# Fitting a minibinder to a loop and helix of a DUF4440 protein

How do you hold on to a surface that is oily in the middle and polar around the edges? That was the problem posed by our target, a DUF4440 domain-containing protein from Chloroflexota. Its site combined hydrophobic side chains, a loop with exposed backbone, and a helix carrying both positive and negative charges.

The target sequence: MSDALPTDQEILALLDRHLSSIWAGDLAAYSATTAPDVTFFEWYISTQRIDGLEFHLRETAANRRAAEDKRLAGRRYEVEHEVLAPKVQLYGEVAIVTYTLLMRYTTDEGVRHTEHNETRVFHREDGGWRLVHCHKSPMWPAPHHPLAGKAE

The starting binder, 85 residues long: GLDHLINLLEYFSKNLPESVREIFRRLLQFVEDNPDSLTFEAFEAYLDSLKDEFPDFTLVIDDLGDGTSKVEIIGDDGYSTTFFI

Modelled complex:
């Protein structure tokens, strides 16, 4: 077990499961792939680092409720992601994954795409790999302007 | 959405330095009391109403023009919390 190193493909599959759990509102899957002491920088929320799994579980639950409300109202709402140009860097029990995240939102009004860069760091634990850090950055030309209104 | 704003204000009211937590408790209560009437103008007016109660802070809201607003809570000591609604 400790002698077997994951492949880049295995780490990217983990990333895909983790990201998919967010859009699906799958709290159990999100918790299984996220450390209790996870830290986040998300420019569109706050300048502050946000600490802890509990906040992000509430965020995921809120996304689930919003999606369910749209479905019950007969509105189309679909969320898909694509991980562009990924790079996996393995340092023992730590995996650093960097990529551009493309999001596609399909509603009754049409299709909208957004893009931003992400760094996610996963740590290998007894129950599997868990996200310990995520830093998101906008894809604006320098100098940067905070991207407000990325409510999704 | 409203749930996301409540989650953030609850987080800040518990996790930021004690000096700023009461401002966020007040903002949380305002949001919870006015779930159907949270406009830029209502929020701006509420922040203005807090200025005399928290004289060591500058409370600013800016309309970013895309349906979002930037809120800044700036202490006299230079500590600053910025978030978006």
């Amino acid at each position: 077990m400790s002698d077997a190193l994951p492949t880049d493909q295995e780490i990217l599959a983990l990333l895909d499961r983790h990201l998919s759990s967010i859009w699906a509102g799958d709290l159990a899957a999100y918790s299984a792939t996220t450390a209790p002491d996870v830290t986040f920088f998300e420019w569109y929320i706050s300048t502050q680092r946000i600490d802890g799994l509990e906040f992000h579980l509430r965020e995921t639950a809120a996304n689930r409720r919003a999606a369910e409300d749209k479905r019950l109202a007969g509105r189309r709402y679909e969320v898909e992601h694509e991980v562009l140009a990924p790079k996996v860097q393995l340092y023992g029990e730590v995996a650093i994954v960097t990529y551009t995240l493309l999001m596609r939102y399909t509603t009754d009004e049409g299709v909208r795409h957004t893009e931003h860069n992400e760094t996610r760091v996963f740590h290998r634990e007894d129950g599997g790999w868990r996200l310990v850090h995520c830093h998101k950055s906008p894809m604006w030309p320098a100098p940067h302007h905070p991207l407000a209104g990325k409510a999704e | 959405g409203l749930d996301h704003l409540i989650n953030l204000l609850e987080y800040f009211s518990k996790n930021l330095p004690e000096s700023v937590r009461e401002i966020f408790r007040r903002l949380l209560q305002f949001v919870e009391d006015n779930p159907d009437s949270l406009t830029f103008e209502a929020f701006e007016a509420y922040l203005d109403s807090l200025k005399d109660e928290f004289p060591d802070f500058t409370l600013v809201i800016d309309d970013l023009g895309d349906g979002t607003s930037k809120v800044e809570i700036i202490g006299d000591d230079g500590y600053s919390t910025t978030f978006f609604i």

Every structure here was computed, and every gain, loss or tie was an estimate rather than a measurement.

The binder's first helix lay across the site. Its Asp3 and Glu10 formed salt bridges with target Arg65 and Arg58, while its His4 and Asn7 hydrogen-bonded to target Glu59. Binder Leu8 and Tyr11 covered target Ile45, Ile50 and Phe55. Alongside, the binder's third strand paired with the target loop, ending with Phe84 against target Tyr44 and Ile45.

Each mutant carried several binder edits and was compared with the parent, meaning the best design up to that point.

## 1. Edits to a binder loop

With L64T+D66R+T68A, the predicted association seemed to deteriorate. None of these loop positions held steady contact with the target, before or after. Farther away, binder Phe84 lost its backbone hydrogen bond to target Ile45. Weaker strand pairing might have been responsible, though the contacts did not show how the edits caused it.

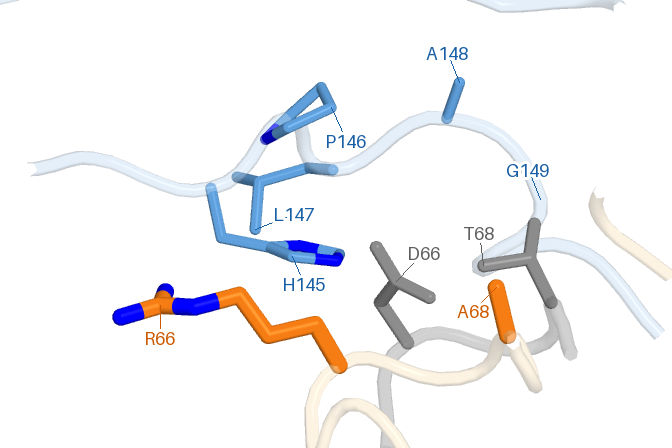
D66R+T68A near target His145 to Gly149, with the old binder overlaid on the new pose, old side chains gray, new ones orange and target residues blue. These views use one predicted model apiece and draw its polar contacts as dashes; the discussion ignores those that don't recur across predictions.

## 2. Positions 3, 7 and 84

The set D3N+N7F+F84I underperformed the parent by a wide predicted margin. No reliable bound arrangement emerged. The edits removed the charge facing target Arg65, the amide bonding to target Glu59 and the ring against target Tyr44, and any of those losses could have mattered.

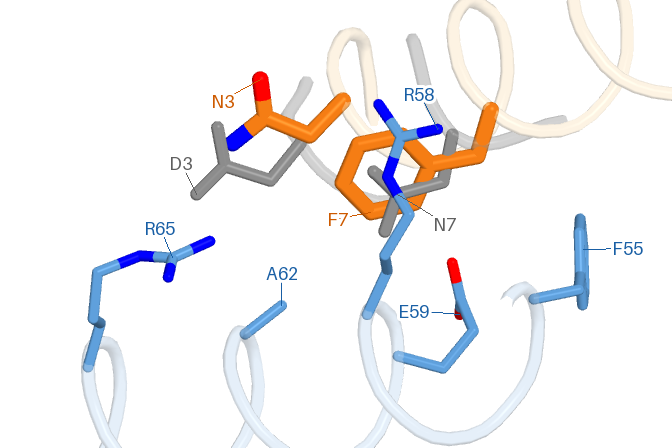
N7F+D3N beside target Phe55, Arg58, Glu59, Ala62 and Arg65.

## 3. Positions 3, 64 and 84

The D3G+L64M+F84L mutant was predicted to bind worse. Glycine gave up the salt bridge to target Arg65, and Leu84 only grazed target Tyr44 and Ile45, losing the backbone bond too. Met64 stayed off the interface. Both ends of the contact surface had apparently loosened.

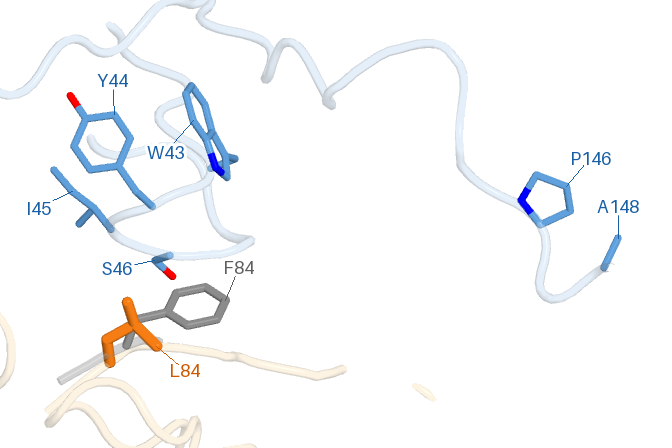
F84L beside target Trp43 to Ser46, Pro146 and Ala148.

## 4. Positions 10, 81 and 84

Predicted affinity for E10D+T81L+F84W was improved. The shorter Asp10 kept the salt bridge to target Arg58, and Leu81 rested on target Gln48 as threonine had. Trp84 kept the backbone bond and extended its reach beyond target Tyr44 and Ile45 to Ser46 and Thr47.

The broad indole was a plausible source of the gain, although no edit was tested alone. Despite losing hydrogen bonds from binder His4, Ser80 and Thr82, this mutant became the parent.

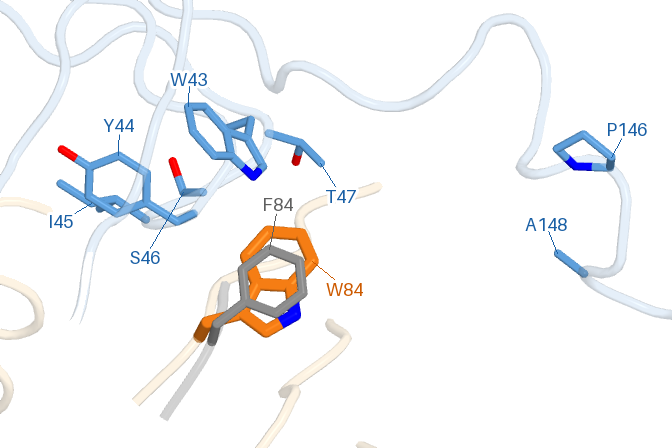
F84W beside target Trp43 to Thr47, Pro146 and Ala148.

## 5. Positions 4, 10 and 84

With H4N+D10W+W84V, the modelled association weakened. Asn4 still bonded to target Glu59 but left target Ile45. Trp10 traded the salt bridge for packing against target Glu54, Phe55 and Arg58. Val84 kept the backbone bond but otherwise reached only target Tyr44, so added bulk on the helix apparently did not offset the losses.

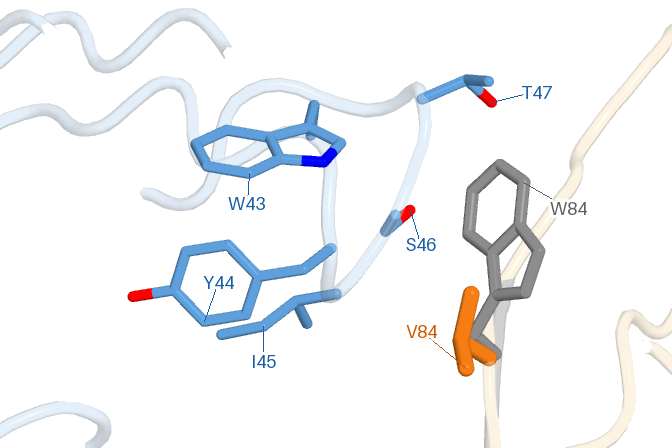
W84V beside target Trp43 to Thr47.

## 6. Positions 6, 8 and 11

The set I6V+L8I+Y11Q roughly matched the parent in predicted binding. Position 6 lost only a glancing contact with target Arg58, and Ile8 covered target Ile45 and Phe55 as leucine had. Gln11 still lay against target Ile50 and Phe55 and bonded to the backbone of target Asp51, suggesting that an aromatic ring was optional here. The parent stayed.

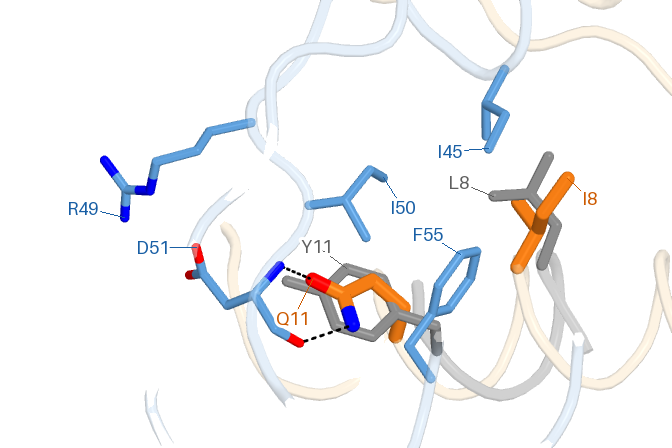
Y11Q+L8I beside target Ile45, Arg49, Ile50, Asp51 and Phe55.

## 7. Positions 10, 11 and 16

The D10E+Y11F+L16M mutant was expected to bind worse. Glu10 preserved the salt bridge, but Met16 only brushed target Gln48, where leucine had sat firmly. Phe11 kept its packing yet, lacking a hydroxyl, lost the bond to target Asp51. Set beside the glutamine result, this hinted that the polar tip mattered more than the ring.

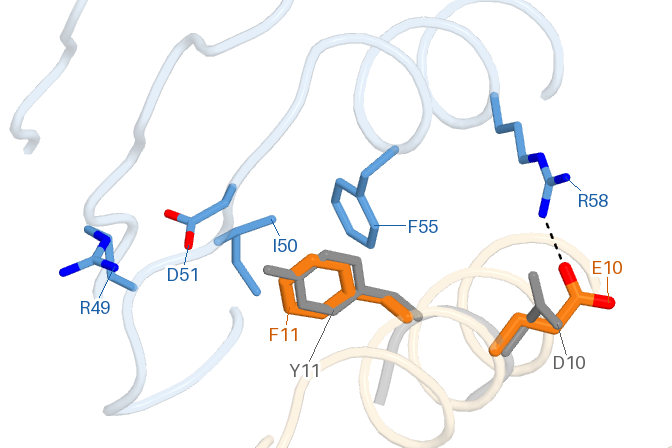
Y11F+D10E beside target Arg49, Ile50, Asp51, Phe55 and Arg58.

## 8. Positions 6, 81 and 83

Predicted affinity for I6F+L81I+F83Y was compromised. Phe6 remained marginal, while Ile81 and Tyr83 met the same target residues as before, Gln48 and Ser46. The losses lay elsewhere: binder Asn7 gave up hydrogen bonds to target Phe55 and Arg58, and binder Leu8 left target Ile45. Perhaps the helix had shifted.

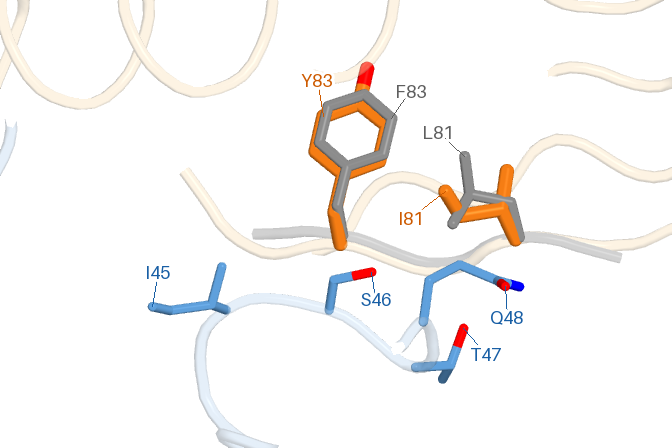
L81I+F83Y beside target Ile45 to Gln48.

## 9. Positions 3, 6 and 83

With D3H+I6S+F83W, the computed association declined. His3 lost aspartate's contacts with target Ala62 and Arg65, Ser6 made no steady contact, and the larger Trp83 still reached only target Ser46. Binder Lys14 also sat near target Arg58, like charge against like, so poorer electrostatics was a reasonable explanation.

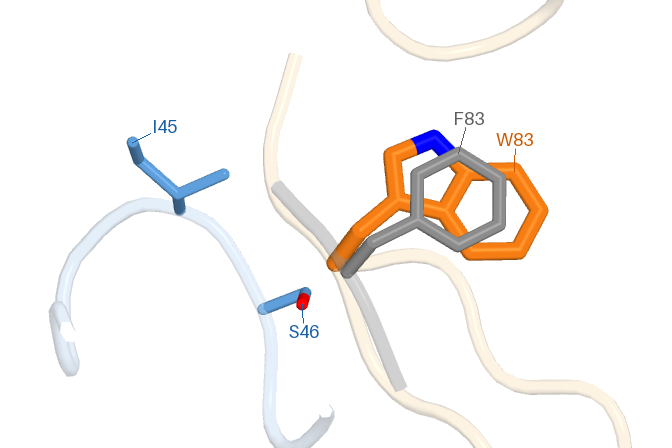
F83W beside target Ile45 and Ser46.

## 10. Positions 8, 10 and 83

The set L8Y+D10F+F83S fell far below the parent in predicted binding. The modelling could not place it with confidence. Tyrosine might have crowded target Ile45 and Phe55, but the mutant also lacked the acid for target Arg58 and the ring against target Ser46.

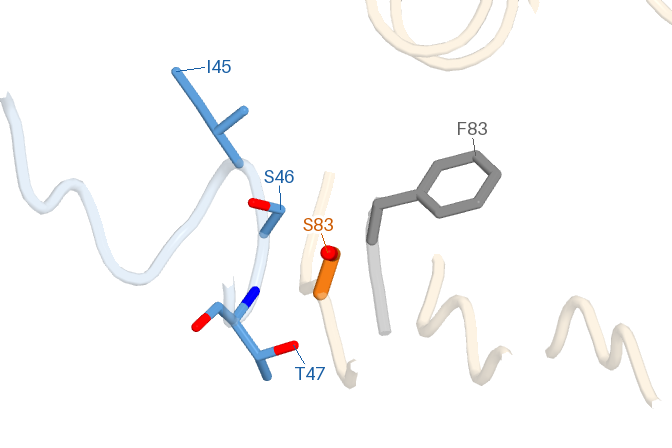
F83S, overlaid on the parent's pose, beside target Ile45 to Thr47.

## 11. Positions 4, 7 and 12

The H4K+N7Q+F12H mutant was predicted to bind much worse. Its position on the target was uncertain. In the parent, Phe12 was peripheral, whereas His4 bonded to target Glu59 and Asn7 linked target Phe55, Arg58 and Glu59. Longer side chains might have overshot that compact network, even with lysine's charge suiting the glutamate.

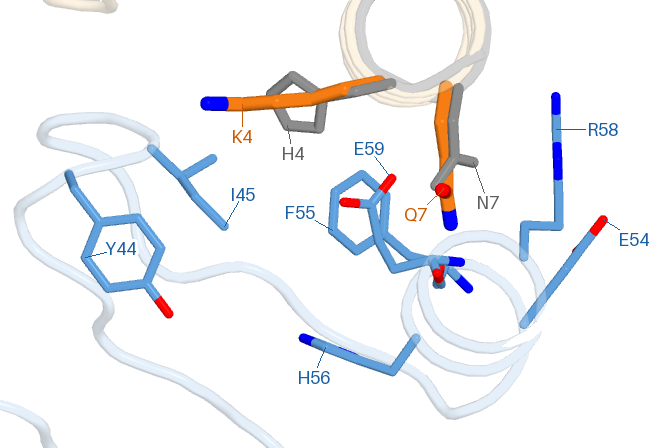
N7Q+H4K, overlaid on the parent's pose, beside target Tyr44, Ile45, Phe55, Arg58 and Glu59.

## 12. Positions 6, 81 and 84

Predicted affinity for I6E+L81N+W84L was severely compromised. Glu6 formed no salt bridge with nearby target Arg58, although Asn81 added a hydrogen bond to target Ser46. Leu84 retained only target Tyr44 and lost the backbone pairing with Ile45. As in mutant 3, leucine seemed a poor anchor for the strand's end.

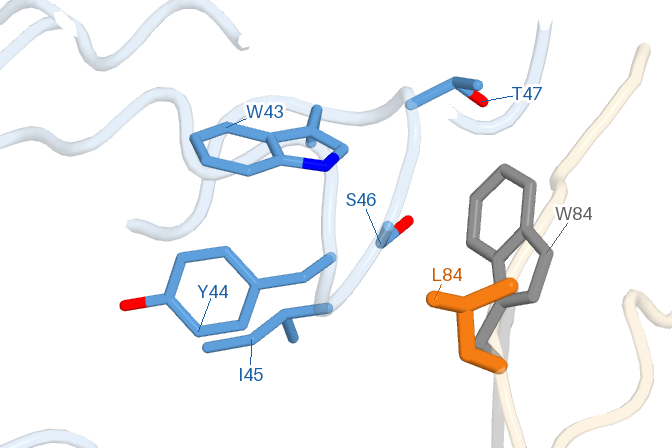
W84L beside target Trp43 to Thr47.

## 13. Positions 6, 8 and 84

With I6F+L8W+W84E, the predicted association deteriorated. Phe6 made no steady contact, while Trp8 kept leucine's partners and added a hydrogen bond to target Glu59. Glu84 touched only target Tyr44 and switched its backbone bond to that residue. Binder Asn7 also left target Phe55, so both helix and strand appeared less well seated.

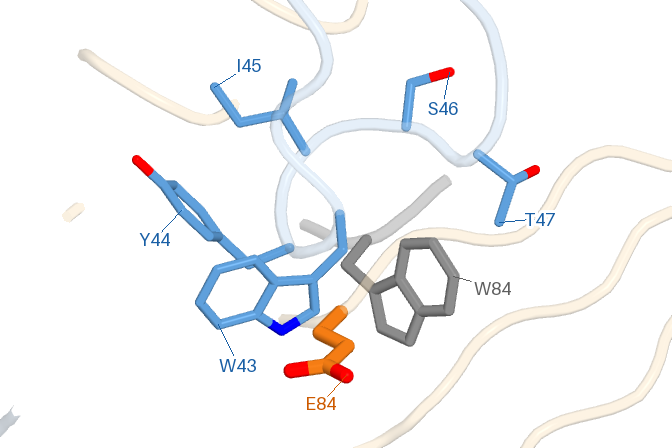
W84E beside target Trp43 to Thr47.

## 14. Positions 6, 8 and 11

The set I6M+L8K+Y11F greatly underperformed the parent in the predictions. No dependable complex was found. Position 6 had been marginal, and Phe11 had still docked in mutant 7. That made Lys8 the chief suspect, since it would bring a charge against hydrophobic target Ile45 and Phe55.

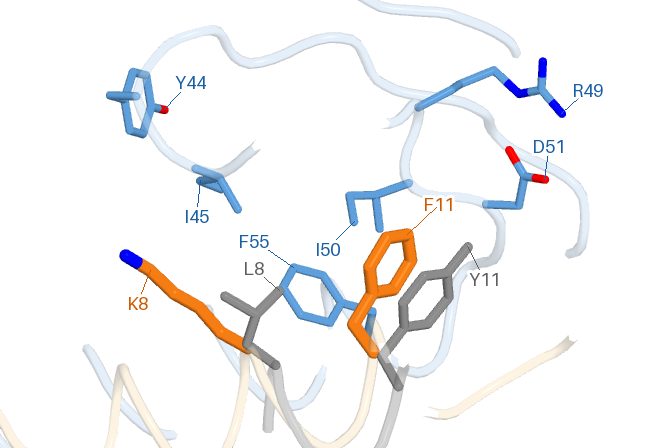
Y11F+L8K, overlaid on the parent's pose, beside target Tyr44, Ile45, Ile50, Asp51 and Phe55.

## 15. Positions 3, 7 and 8

The D3E+N7D+L8A mutant was expected to bind far worse. It had no trustworthy placement, so explanations were tentative. Glu3 kept its charge, but Asp7 would set an acid beside target Glu59, and Ala8 would leave target Ile45 and Phe55 poorly covered.

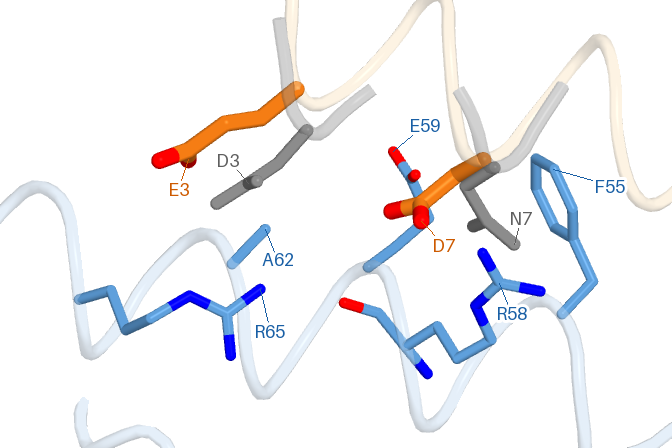
N7D+D3E, overlaid on the parent's pose, beside target Phe55, Arg58, Glu59, Ala62 and Arg65.

## 16. Positions 10, 16 and 81

Predicted affinity for D10E+L16H+L81K was sharply reduced. Its binding mode was unresolved. Glu10 had made the salt bridge in earlier designs, which pointed toward the other edits. Both replaced leucines lying against target Gln48, and a charged Lys81 might have been costly to bury there.

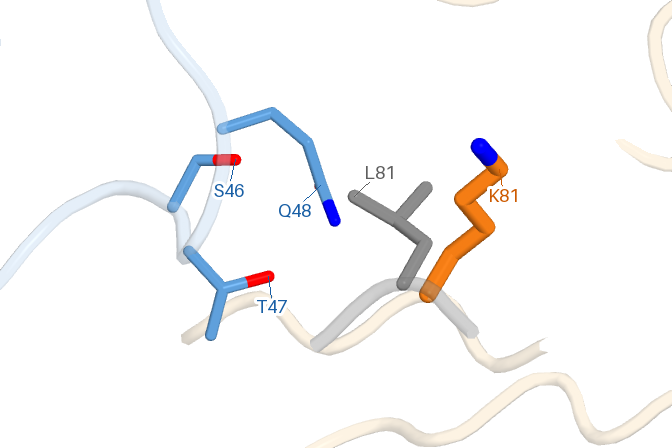
L81K beside target Ser46, Thr47 and Gln48.

## 17. Positions 16, 25 and 38

With L16Q+R25K+L38F, the predicted association improved. Gln16, in a binder loop, replaced leucine's packing with a hydrogen bond to target Gln48, and binder Thr82 regained its bond to target Ser46. Positions 25 and 38 had no steady target contact. Pairing one amide with another was the most direct explanation, though indirect effects remained possible. This mutant became the parent.

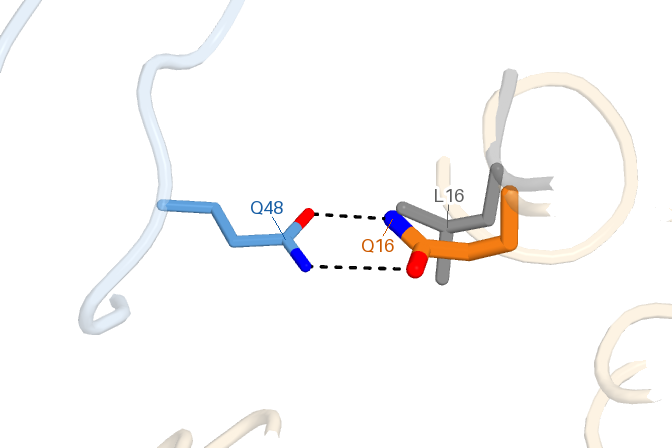
L16Q beside target Gln48.

## 18. Positions 42, 69 and 74

The set A42K+S69A+I74K outperformed the parent in predicted binding. These positions, in the binder's third helix and second strand, had no steady target contact before or after. Binder Asp3 gained contact with target Ala62, while binder Thr82 lost its bond to target Ser46. Those small changes did not explain the gain, but the edits were kept.

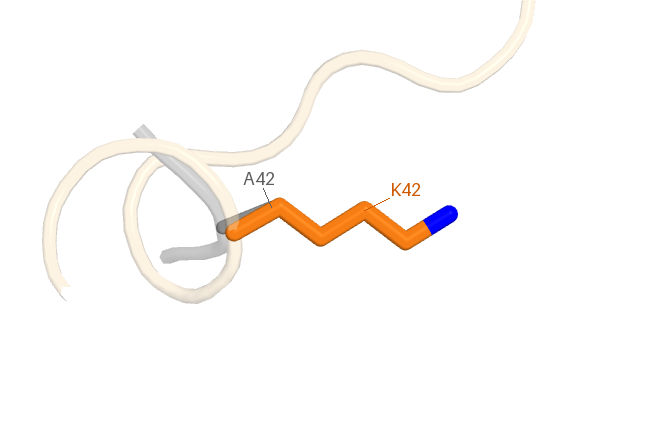
A42K, with no target residue close enough to be drawn.

## What the predictions favored

Mutant 18 was the best design overall, with a confidently modelled interface and far better predicted binding than the start. It carried E10D+T81L+F84W, L16Q+R25K+L38F and A42K+S69A+I74K.

The final sequence: GLDHLINLLDYFSKNQPESVREIFKRLLQFVEDNPDSFTFEKFEAYLDSLKDEFPDFTLVIDDLGDGTAKVEIKGDDGYSLTFWI

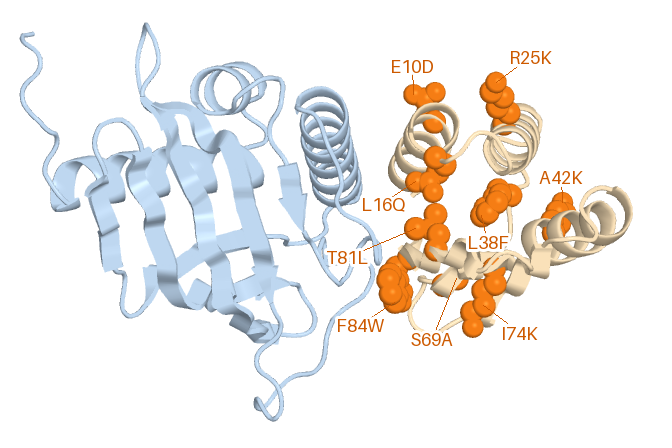
The final complex, with the target pale blue, the binder pale orange and side chains that differ from the start as orange spheres.

Because edits came in groups, each preference remained an inference. On the binder's helix, the predictions favored acids at positions 3 and 10, facing target Arg65 and Arg58, with His4 and Asn7 bonding to target Glu59. Position 8 suited leucine or isoleucine near target Phe55. Position 11 suited tyrosine or glutamine, able both to cover target Ile50 and to bond to the backbone of target Asp51.

Along the target loop, they favored binder Gln16 and Leu81 around target Gln48, and binder Phe83 against target Ser46. They also favored backbone pairing from binder positions 82 and 84 to target Thr47 and Ile45, with a broad tryptophan at 84.

The changes to avoid, by these predictions, were replacing binder Asn7, removing either acid or the polar tip at 11, putting a charged, tiny or bulky residue at 8, placing lysine at 81, and giving up the aromatic ring at 84.